# Mutational analysis of an antibody Fv designed against a Rhizobium prophage protein

The target was a prophage antirepressor-like protein from Rhizobium, possibly a single domain of it. Its binding site combined a largely hydrophobic set of strands with a neighbouring helix bearing charged side chains.

Target sequence: MNFPRINTMTTEMHTGDVQRLRFVVLNGSAAYFLAKDVGSLIGLRADDDGDYRSVLEQFGISFFDAVVSDQSGPIGSHALITEQDYKRLIAEAIKRLAVA

Starting Fv: VH: QVQLVQSGAEVKKPGASVKVSCKASGYTFTDYAIHWVRQAPGQGLEWMGTIIPELNLLNYAQKFQGRVSMTRDTSTSTVYMELSSLRYEDTAVYYCARASRNLEFSLSYLRHSYLDYWGQGTLVTVSS VL: QSVLTQPASVSGSPGQSITISCTGTSSDVGDDGYVSWYQQHPGKAPKLMIYEVSKRPSGVSSRFSGSKSGNTASLTISGLQAEDEADYYCFSYLNFTQAVFGGGTKLTVL

Here is the predicted structure of the unmutated complex.
Amino acid sequence: MNFPRINTMTTEMHTGDVQRLRFVVLNGSAAYFLAKDVGSLIGLRADDDGDYRSVLEQFGISFFDAVVSDQSGPIGSHALITEQDYKRLIAEAIKRLAVA
Amino acid sequence: QVQLVQSGAEVKKPGASVKVSCKASGYTFTDYAIHWVRQAPGQGLEWMGTIIPELNLLNYAQKFQGRVSMTRDTSTSTVYMELSSLRYEDTAVYYCARASRNLEFSLSYLRHSYLDYWGQGTLVTVSS
Amino acid sequence: QSVLTQPASVSGSPGQSITISCTGTSSDVGDDGYVSWYQQHPGKAPKLMIYEVSKRPSGVSSRFSGSKSGNTASLTISGLQAEDEADYYCFSYLNFTQAVFGGGTKLTVL
Repeated sequence: MNFPRINTMTTEMHTGDVQRLRFVVLNGSAAYFLAKDVGSLIGLRADDDGDYRSVLEQFGISFFDAVVSDQSGPIGSHALITEQDYKRLIAEAIKRLAVA
Repeated sequence: QVQLVQSGAEVKKPGASVKVSCKASGYTFTDYAIHWVRQAPGQGLEWMGTIIPELNLLNYAQKFQGRVSMTRDTSTSTVYMELSSLRYEDTAVYYCARASRNLEFSLSYLRHSYLDYWGQGTLVTVSS
Repeated sequence: QSVLTQPASVSGSPGQSITISCTGTSSDVGDDGYVSWYQQHPGKAPKLMIYEVSKRPSGVSSRFSGSKSGNTASLTISGLQAEDEADYYCFSYLNFTQAVFGGGTKLTVL
């Protein structure tokens, strides 16, 4: 079974720091971001178990779990969010920074 | 009519930085990615990277990783490319170019894209 | 860094057909890859001639055509004219995050 391959892009935080964002393309047609990278990017804190789900759910995010791979093979199951939800999260994070 | 208008020519010393602007008009700025491409005198085209304004995503050629910074200002429909630690071999014409719009501009179709409109180019000369 | 391989130069006489090749791998030019071609006259910005392997943008002469076979894309110019004398570049994505131009081909019209 071929697991989706991770692709890495970068983004710039408002602080000037550059962070990576990993995504996969499923069924050749839809892109999904690793929820862990998105949570970290927008300054969210994981719970005590390192989980971002409960915090991201405050933004109305639904998750899709899948096993993903890199050049070395499968790297386990990861929570994924849609490209559209990523757009929403970035827009919300920008609003919070402008107010602050 | 789609236009990409770049800032004027620059002369810089080795070790300095340069920031080139590219103002887009005639289309919805956030619907299209912008690529940066350079061409040293007598040489071929060299891809430097891509900025995806709507997603605030950056994709730099490995050769320029650590020296290039691409930013955008959606209120002025302008992208910027900054190249730091300039060397003599960075003397080139720098172009911005618009990537074609794929199905609602999705990353899953990024590999289908092509560069349909180009800026006029900005000559950057690195000289002591 | 991987590059797309083009011949450094090609030449032809007015009225003839010529073909410029662009060779990569199965992951960039091959089965799932798309290629575009750009014409550049001296001192000018590049101009898109062919996209998605074989499609022509509006305003580009039907004398320009594109194809691919295996890991090689081809730009064919029929009915060669003096104004076709220019540099030609292919472009493709190596993966979802890295793109590359070919080395360029100088076309001379004899």

Structures and outcomes alike came from computation, and no statement about binding rests on an experiment. Antibody residues are marked HC (heavy chain) or LC (light chain), unmarked residues belong to the target, and numbering is sequential along each chain.

In the starting model, CDR-H2 spanned strands and helix: HC L57 lay against M9, L21 and F33, while HC E54 formed a salt bridge with K87. HC L107 in CDR-H3 and LC F96 in CDR-L3 both met F23. Each mutant was made from, and compared with, the best design so far, termed the incumbent.

## 1. HC S106K and HC L107Y

Together, HC S106K and HC L107Y were predicted to be severely damaging. HC S106 had hydrogen-bonded to E83, while HC L107 had nestled against F23, F33 and E83. The mutant could not be placed reliably on the target. Either larger side chain may have crowded this junction, and the starting design was kept.

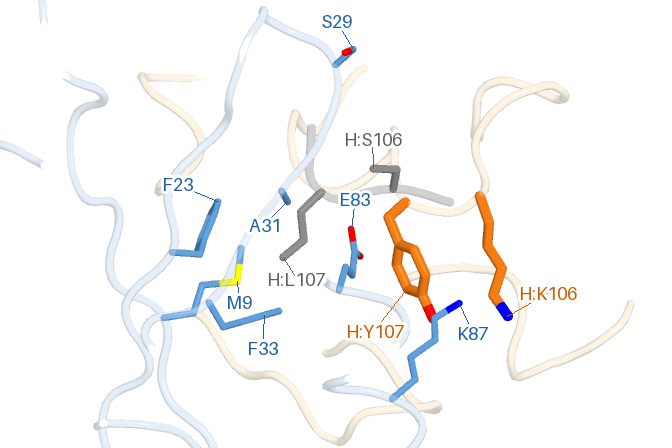
HC L107Y and HC S106K are laid onto the earlier pose near F23, F33 and E83, with old side chains gray, new ones orange and target residues blue. Throughout, dashed lines are the polar contacts of just the one model drawn; the text counts only contacts that most of the models share.

## 2. LC F96Y

LC F96Y was predicted to be advantageous, and this mutant became the incumbent. Tyrosine covered N7, F23 and V25 just as phenylalanine had, while elsewhere a backbone hydrogen bond from HC L58 to T10 disappeared. These contacts did not explain the gain, although a hydroxyl-bearing ring might suit the polar rim of a hydrophobic patch.

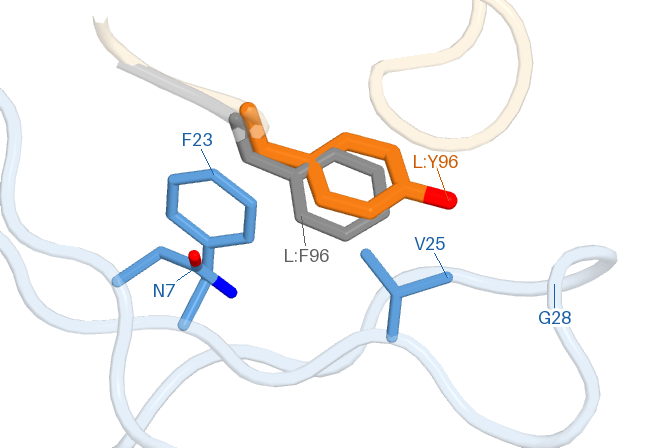
LC F96Y is shown with N7, F23, V25 and G28.

## 3. HC L55F

HC L55F was expected to hurt greatly and was discarded. Leucine had rested on Y86 and K87 of the helix, with a backbone hydrogen bond to Y86, whereas the mutant gave no dependable binding geometry. Since both side chains are hydrophobic, the bulk and rigidity of the ring were the likelier problem.

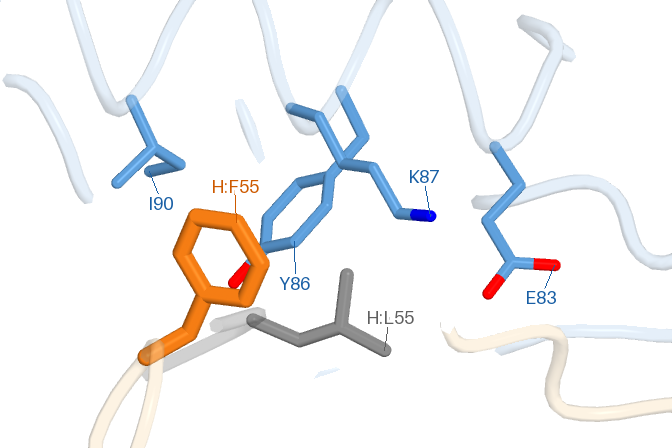
HC L55F appears beside E83, Y86, K87 and I90.

## 4. HC R111L

The CDR-H3 mutation HC R111L was predicted to be highly damaging and was not retained. Arginine had made no persistent contact with the target, yet the modelled complex became uncertain without it. Direct contacts offered no explanation; the residue may have supported the shape of its loop.

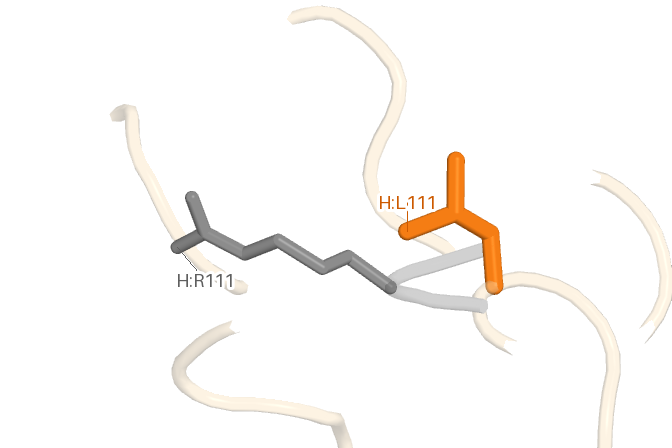
HC R111L is shown with no target residue near enough to draw.

## 5. HC L107N and LC Y96P

Combining HC L107N with LC Y96P was expected to hurt badly, leaving the incumbent in place. HC L107 had engaged M9, F23 and F33, and LC Y96 had covered N7, F23 and V25. No credible pose remained. A polar amide and a proline would both cover this nonpolar surface less well, but their effects were not separated.

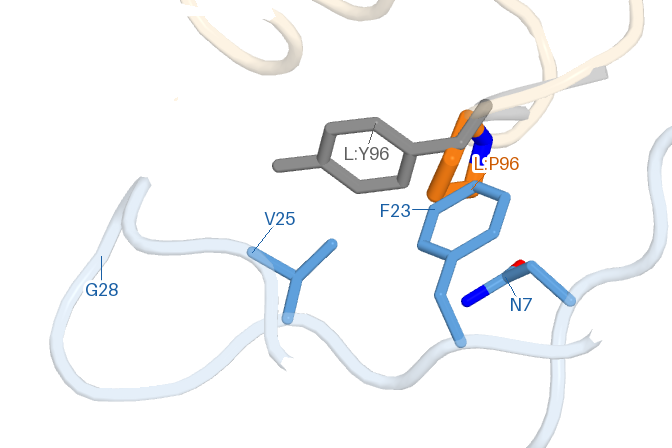
LC Y96P is drawn with N7, F23, V25 and G28.

## 6. HC N56D and HC E104D

The mutant carrying HC N56D and HC E104D was rejected, the pair being predicted to be strongly damaging. HC N56 had hydrogen-bonded to T11, whereas HC E104 had only grazed K87. The new contacts could not be established. Aspartate lacks asparagine's side-chain donor, which may have mattered at T11, although shortening HC E104 could also have contributed.

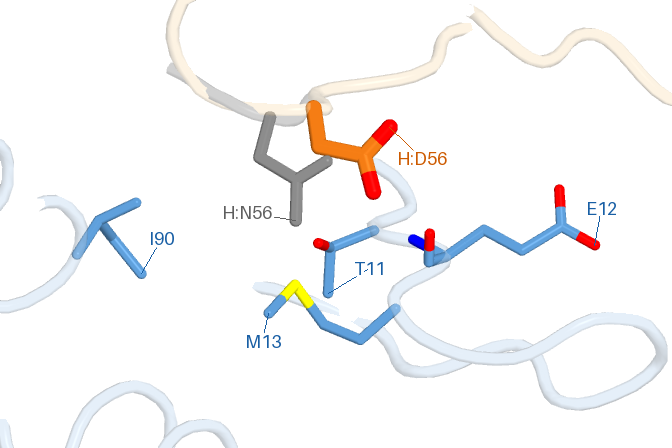
HC N56D is superimposed on the earlier pose beside T11, E12, M13 and I90.

## 7. HC L110E

HC L110E was predicted to be very damaging and was dropped. Leucine had merely brushed M9, but the glutamate mutant lacked a trustworthy pose. So marginal a contact hardly explained the loss; introducing a charge beside hydrophobic surface, or disturbing CDR-H3, may have been the real cost.

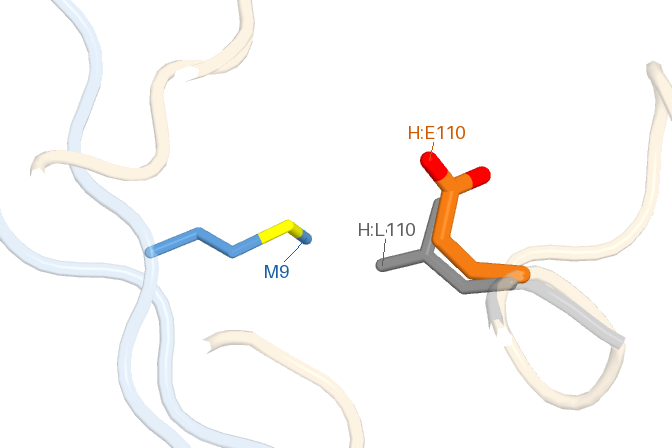
HC L110E is shown next to M9.

## 8. HC N56Y and LC T97N

HC N56Y with LC T97N was expected to help, and both mutations entered the incumbent. HC Y56 exchanged the asparagine's hydrogen bonds to T11 for a main-chain hydrogen bond with E12, and lay against E12, I90 and I94. LC N97 gave up threonine's contact with M9 and hydrogen-bonded to the T8 backbone. In addition, HC I51 and HC R72 now met E12, and HC L57 reached T11.

An aromatic ring covering exposed helix isoleucines was a plausible source of the gain, but neither mutation was tested alone.

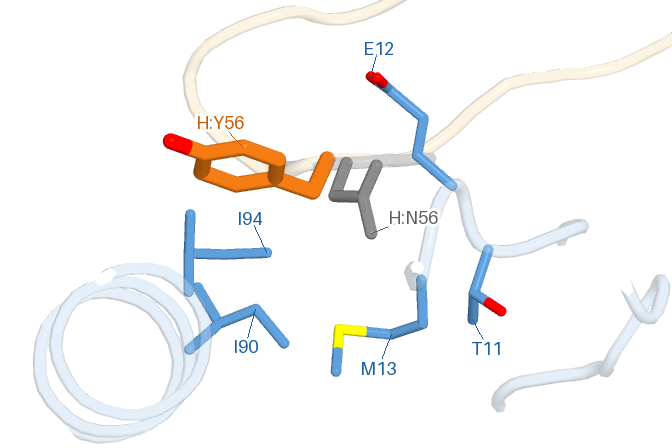
HC N56Y appears among T11, E12, M13, I90 and I94.

## 9. HC L58K

HC L58K was predicted to be damaging and was not adopted. Lysine preserved leucine's main-chain hydrogen bond and packing with T10, and also touched E12, though without a salt bridge. The contacts left the decline unexplained, but showed that placing opposite charges near each other need not improve a design.

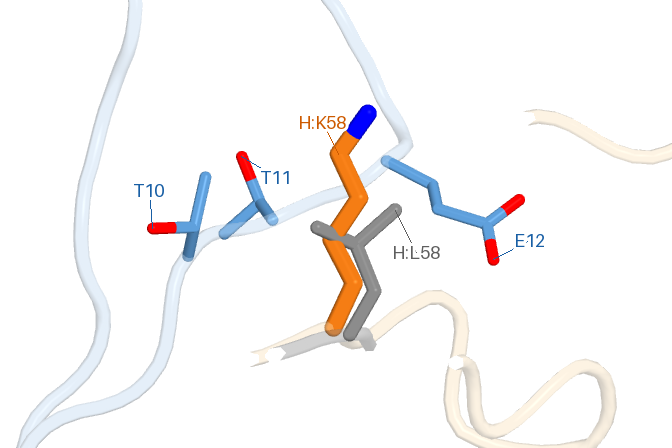
HC L58K is drawn alongside T10, T11 and E12.

## 10. HC L57G and HC L110Y

Pairing HC L57G with HC L110Y was expected to hurt severely, so neither was kept. HC L57 had sat among M9, T11, L21 and F33, while HC L110 had scarcely reached M9. The mutant's position on the target was unresolved. Glycine probably emptied a hydrophobic pocket and loosened the backbone, though the added tyrosine could also have interfered.

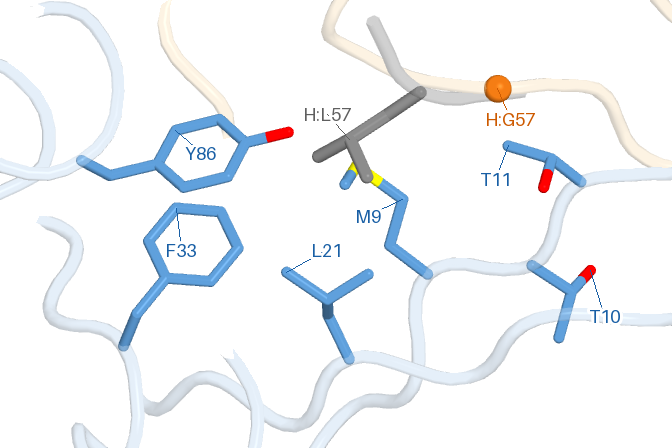
HC L57G is shown with M9, T11, L21, F33 and Y86.

## 11. HC L57P and HC L107I

HC L57P and HC L107I were jointly predicted to be highly damaging, and the incumbent stood. Both leucines had contacted M9 and F33, and no reliable complex was obtained after their replacement. Proline restricts the backbone and isoleucine branches closer to it than leucine does, so the result suggested that nonpolar character without a matching shape was insufficient.

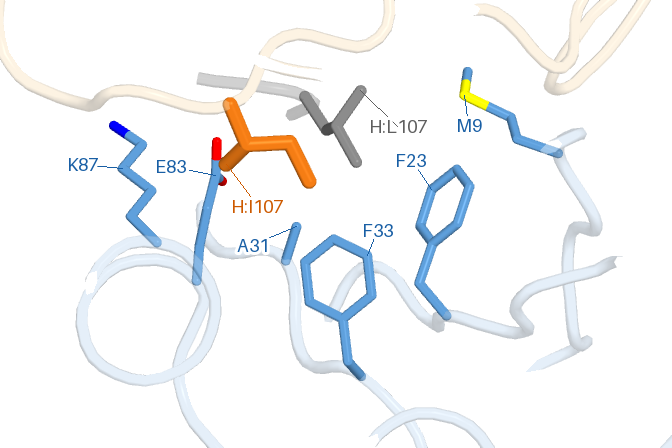
HC L107I is overlaid on the earlier pose near M9, F23, F33 and E83.

## 12. HC E54L and HC L58K

The combination of HC E54L and HC L58K was expected to hurt greatly and was set aside. HC E54 had paired with K87 and HC L58 had run along T10; the mutant had no well-defined pose. Because HC L58K alone had cost less, the missing salt bridge probably added to the damage.

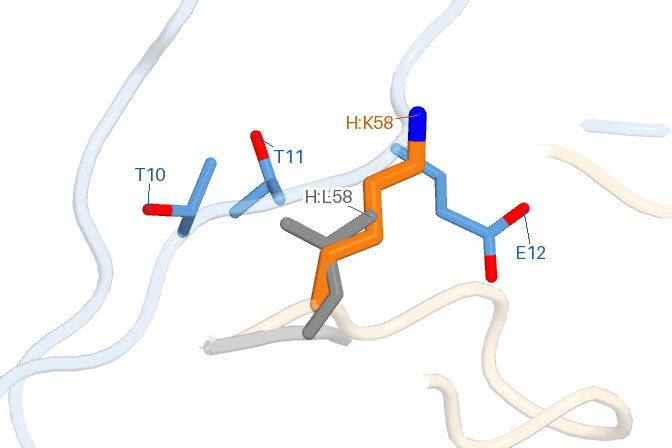
HC L58K is laid onto the earlier pose beside T10, T11 and E12.

## 13. HC Y56D and HC N59I

HC Y56D plus HC N59I was predicted to be severely damaging and went no further. HC Y56 had covered E12, I90 and I94, and HC N59 had touched M9. Contacts could not be assigned afterwards. Aspartate would be a poor partner for both acidic E12 and the isoleucines, but, as in mutant 6, a second mutation clouded its role.

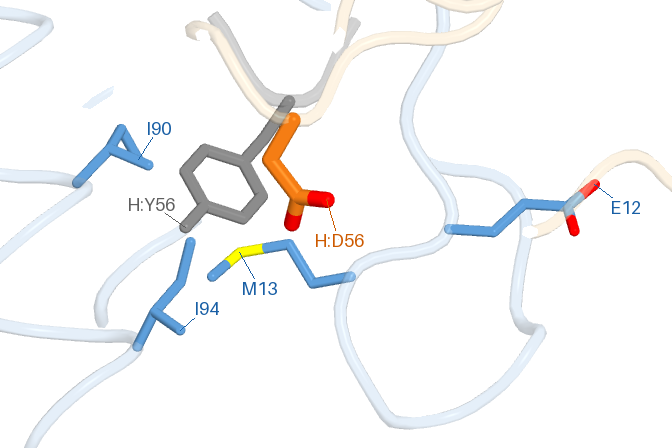
HC Y56D appears with E12, M13, I90 and I94.

## 14. HC L55N and HC F105P

Introducing HC L55N and HC F105P was expected to hurt badly, and the incumbent was unchanged. HC L55 had leaned on E83, Y86 and K87, while HC F105 had only skimmed E83 and K87. The mutant yielded no convincing arrangement. Asparagine may have weakened packing against the helix, and proline may have distorted CDR-H3.

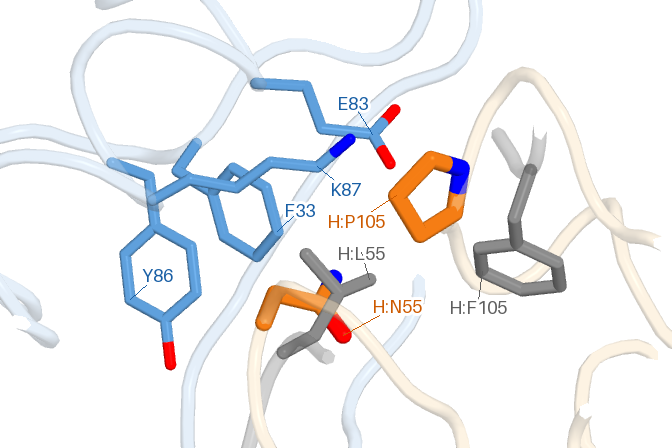
HC L55N and HC F105P are superimposed on the earlier pose near F33, E83, Y86 and K87.

## 15. HC E54L

On its own, HC E54L was predicted to be strongly damaging and was rejected. Glutamate had lain against K87 and formed a salt bridge with it; with leucine, the binding mode became uncertain. This mutation could therefore account for the collapse of mutant 12, most likely because leucine cannot complement the lysine's charge.

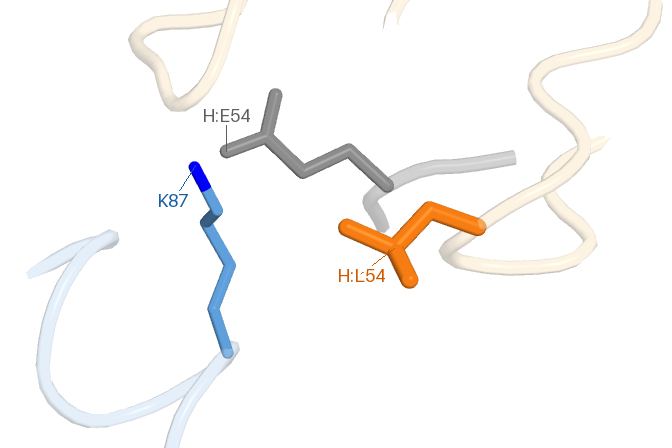
HC E54L is shown beside K87.

## 16. HC I52R and HC L107R

HC I52R together with HC L107R was expected to hurt severely, and both were discarded. HC I52 had contacted M9, while HC L107 had covered M9, F23 and F33 and made a backbone hydrogen bond to E83. The mutant could not be positioned with confidence. Burying long, charged side chains here was presumably costly, although their individual effects were unknown.

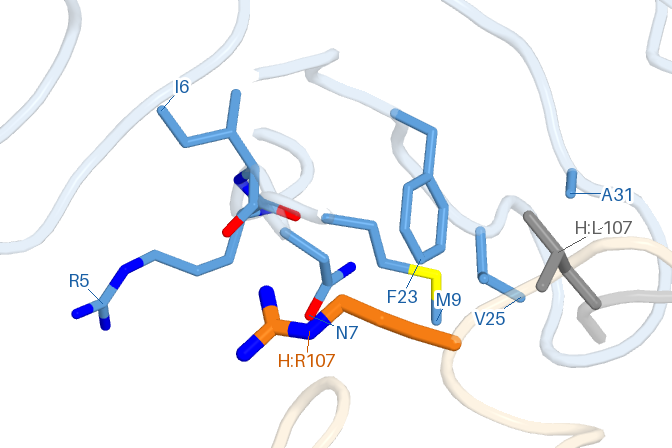
HC L107R is overlaid on the earlier pose near R5, N7, M9, F23 and V25.

## 17. HC P53V and LC Y96F

HC P53V with the reversion LC Y96F was predicted to be damaging, so the incumbent remained. HC V53 lacked the proline's glancing contact with E12, and HC I51 also lost touch with that residue. LC F96 kept the tyrosine's contacts with N7, F23 and V25. The decline agreed with the preference for tyrosine in mutant 2, although altered CDR-H2 geometry may have contributed.

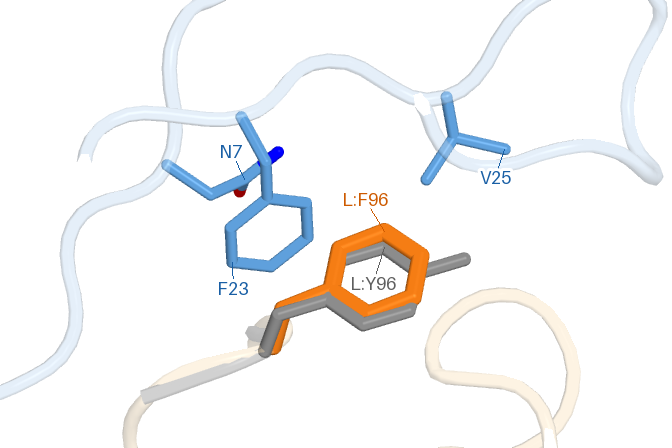
LC Y96F is drawn with N7, F23 and V25.

## 18. HC S108A and LC N97T

HC S108A with the reversion LC N97T was predicted to be advantageous, giving a new incumbent. HC A108 stayed against S29 and A30 but lacked serine's hydrogen bond to the S29 backbone. LC T97 lost the bond to the T8 backbone and only brushed N7, T8 and M9. Meanwhile, HC L107 gained packing against E83. A closer CDR-H3 fit may have outweighed the lost hydrogen bonds, but neither mutation could be credited individually.

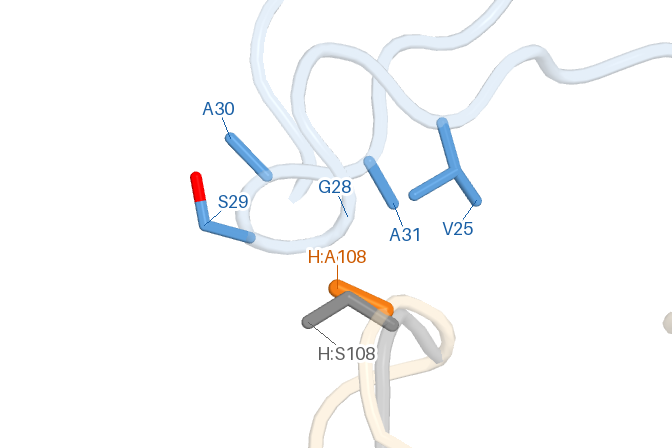
HC S108A appears with V25, G28, S29, A30 and A31.

## Final design and interface preferences

Mutant 18 was the best design overall and was predicted to bind far better than the starting Fv, with a confidently modelled interface. It carried HC N56Y, HC S108A and LC F96Y.

Final Fv: VH: QVQLVQSGAEVKKPGASVKVSCKASGYTFTDYAIHWVRQAPGQGLEWMGTIIPELYLLNYAQKFQGRVSMTRDTSTSTVYMELSSLRYEDTAVYYCARASRNLEFSLAYLRHSYLDYWGQGTLVTVSS VL: QSVLTQPASVSGSPGQSITISCTGTSSDVGDDGYVSWYQQHPGKAPKLMIYEVSKRPSGVSSRFSGSKSGNTASLTISGLQAEDEADYYCFSYLNYTQAVFGGGTKLTVL

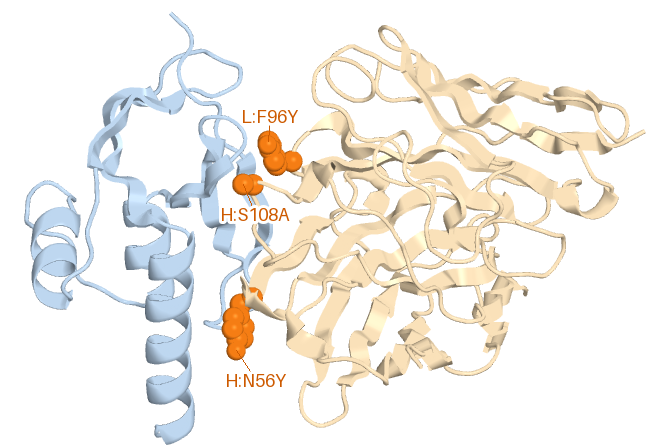
The whole final complex is shown with the target pale blue, the Fv pale orange and side chains differing from the start as orange spheres.

The predictions favored aliphatic side chains at the centre of the site: HC I52, HC L57 and HC L107 over the surface formed by M9, L21, F23 and F33, and HC L55 against Y86 and K87. Aromatic residues suited the flanks, with LC Y96 over N7, F23 and V25, and HC Y56 over I90 and I94. Among these, only the preferences for HC L55 and LC Y96 rested on single mutations.

The favored polar arrangement placed acidic HC E54 opposite K87, small HC S106 within hydrogen-bonding reach of E83, and the backbones of HC Y56 and HC L58 along those of E12 and T10. Framework residue HC R72, which was never mutated, added a salt bridge to E12. A small alanine sufficed at HC position 108.

The predictions argued against phenylalanine at HC position 55, lysine at HC position 58, glutamate at HC position 110, and leucine in place of HC E54 or even the non-contacting HC R111. Less directly, the paired mutations disfavored aspartate at HC position 56, new proline or glycine in the contacting loops, and changes to the shape or polarity of the central leucines.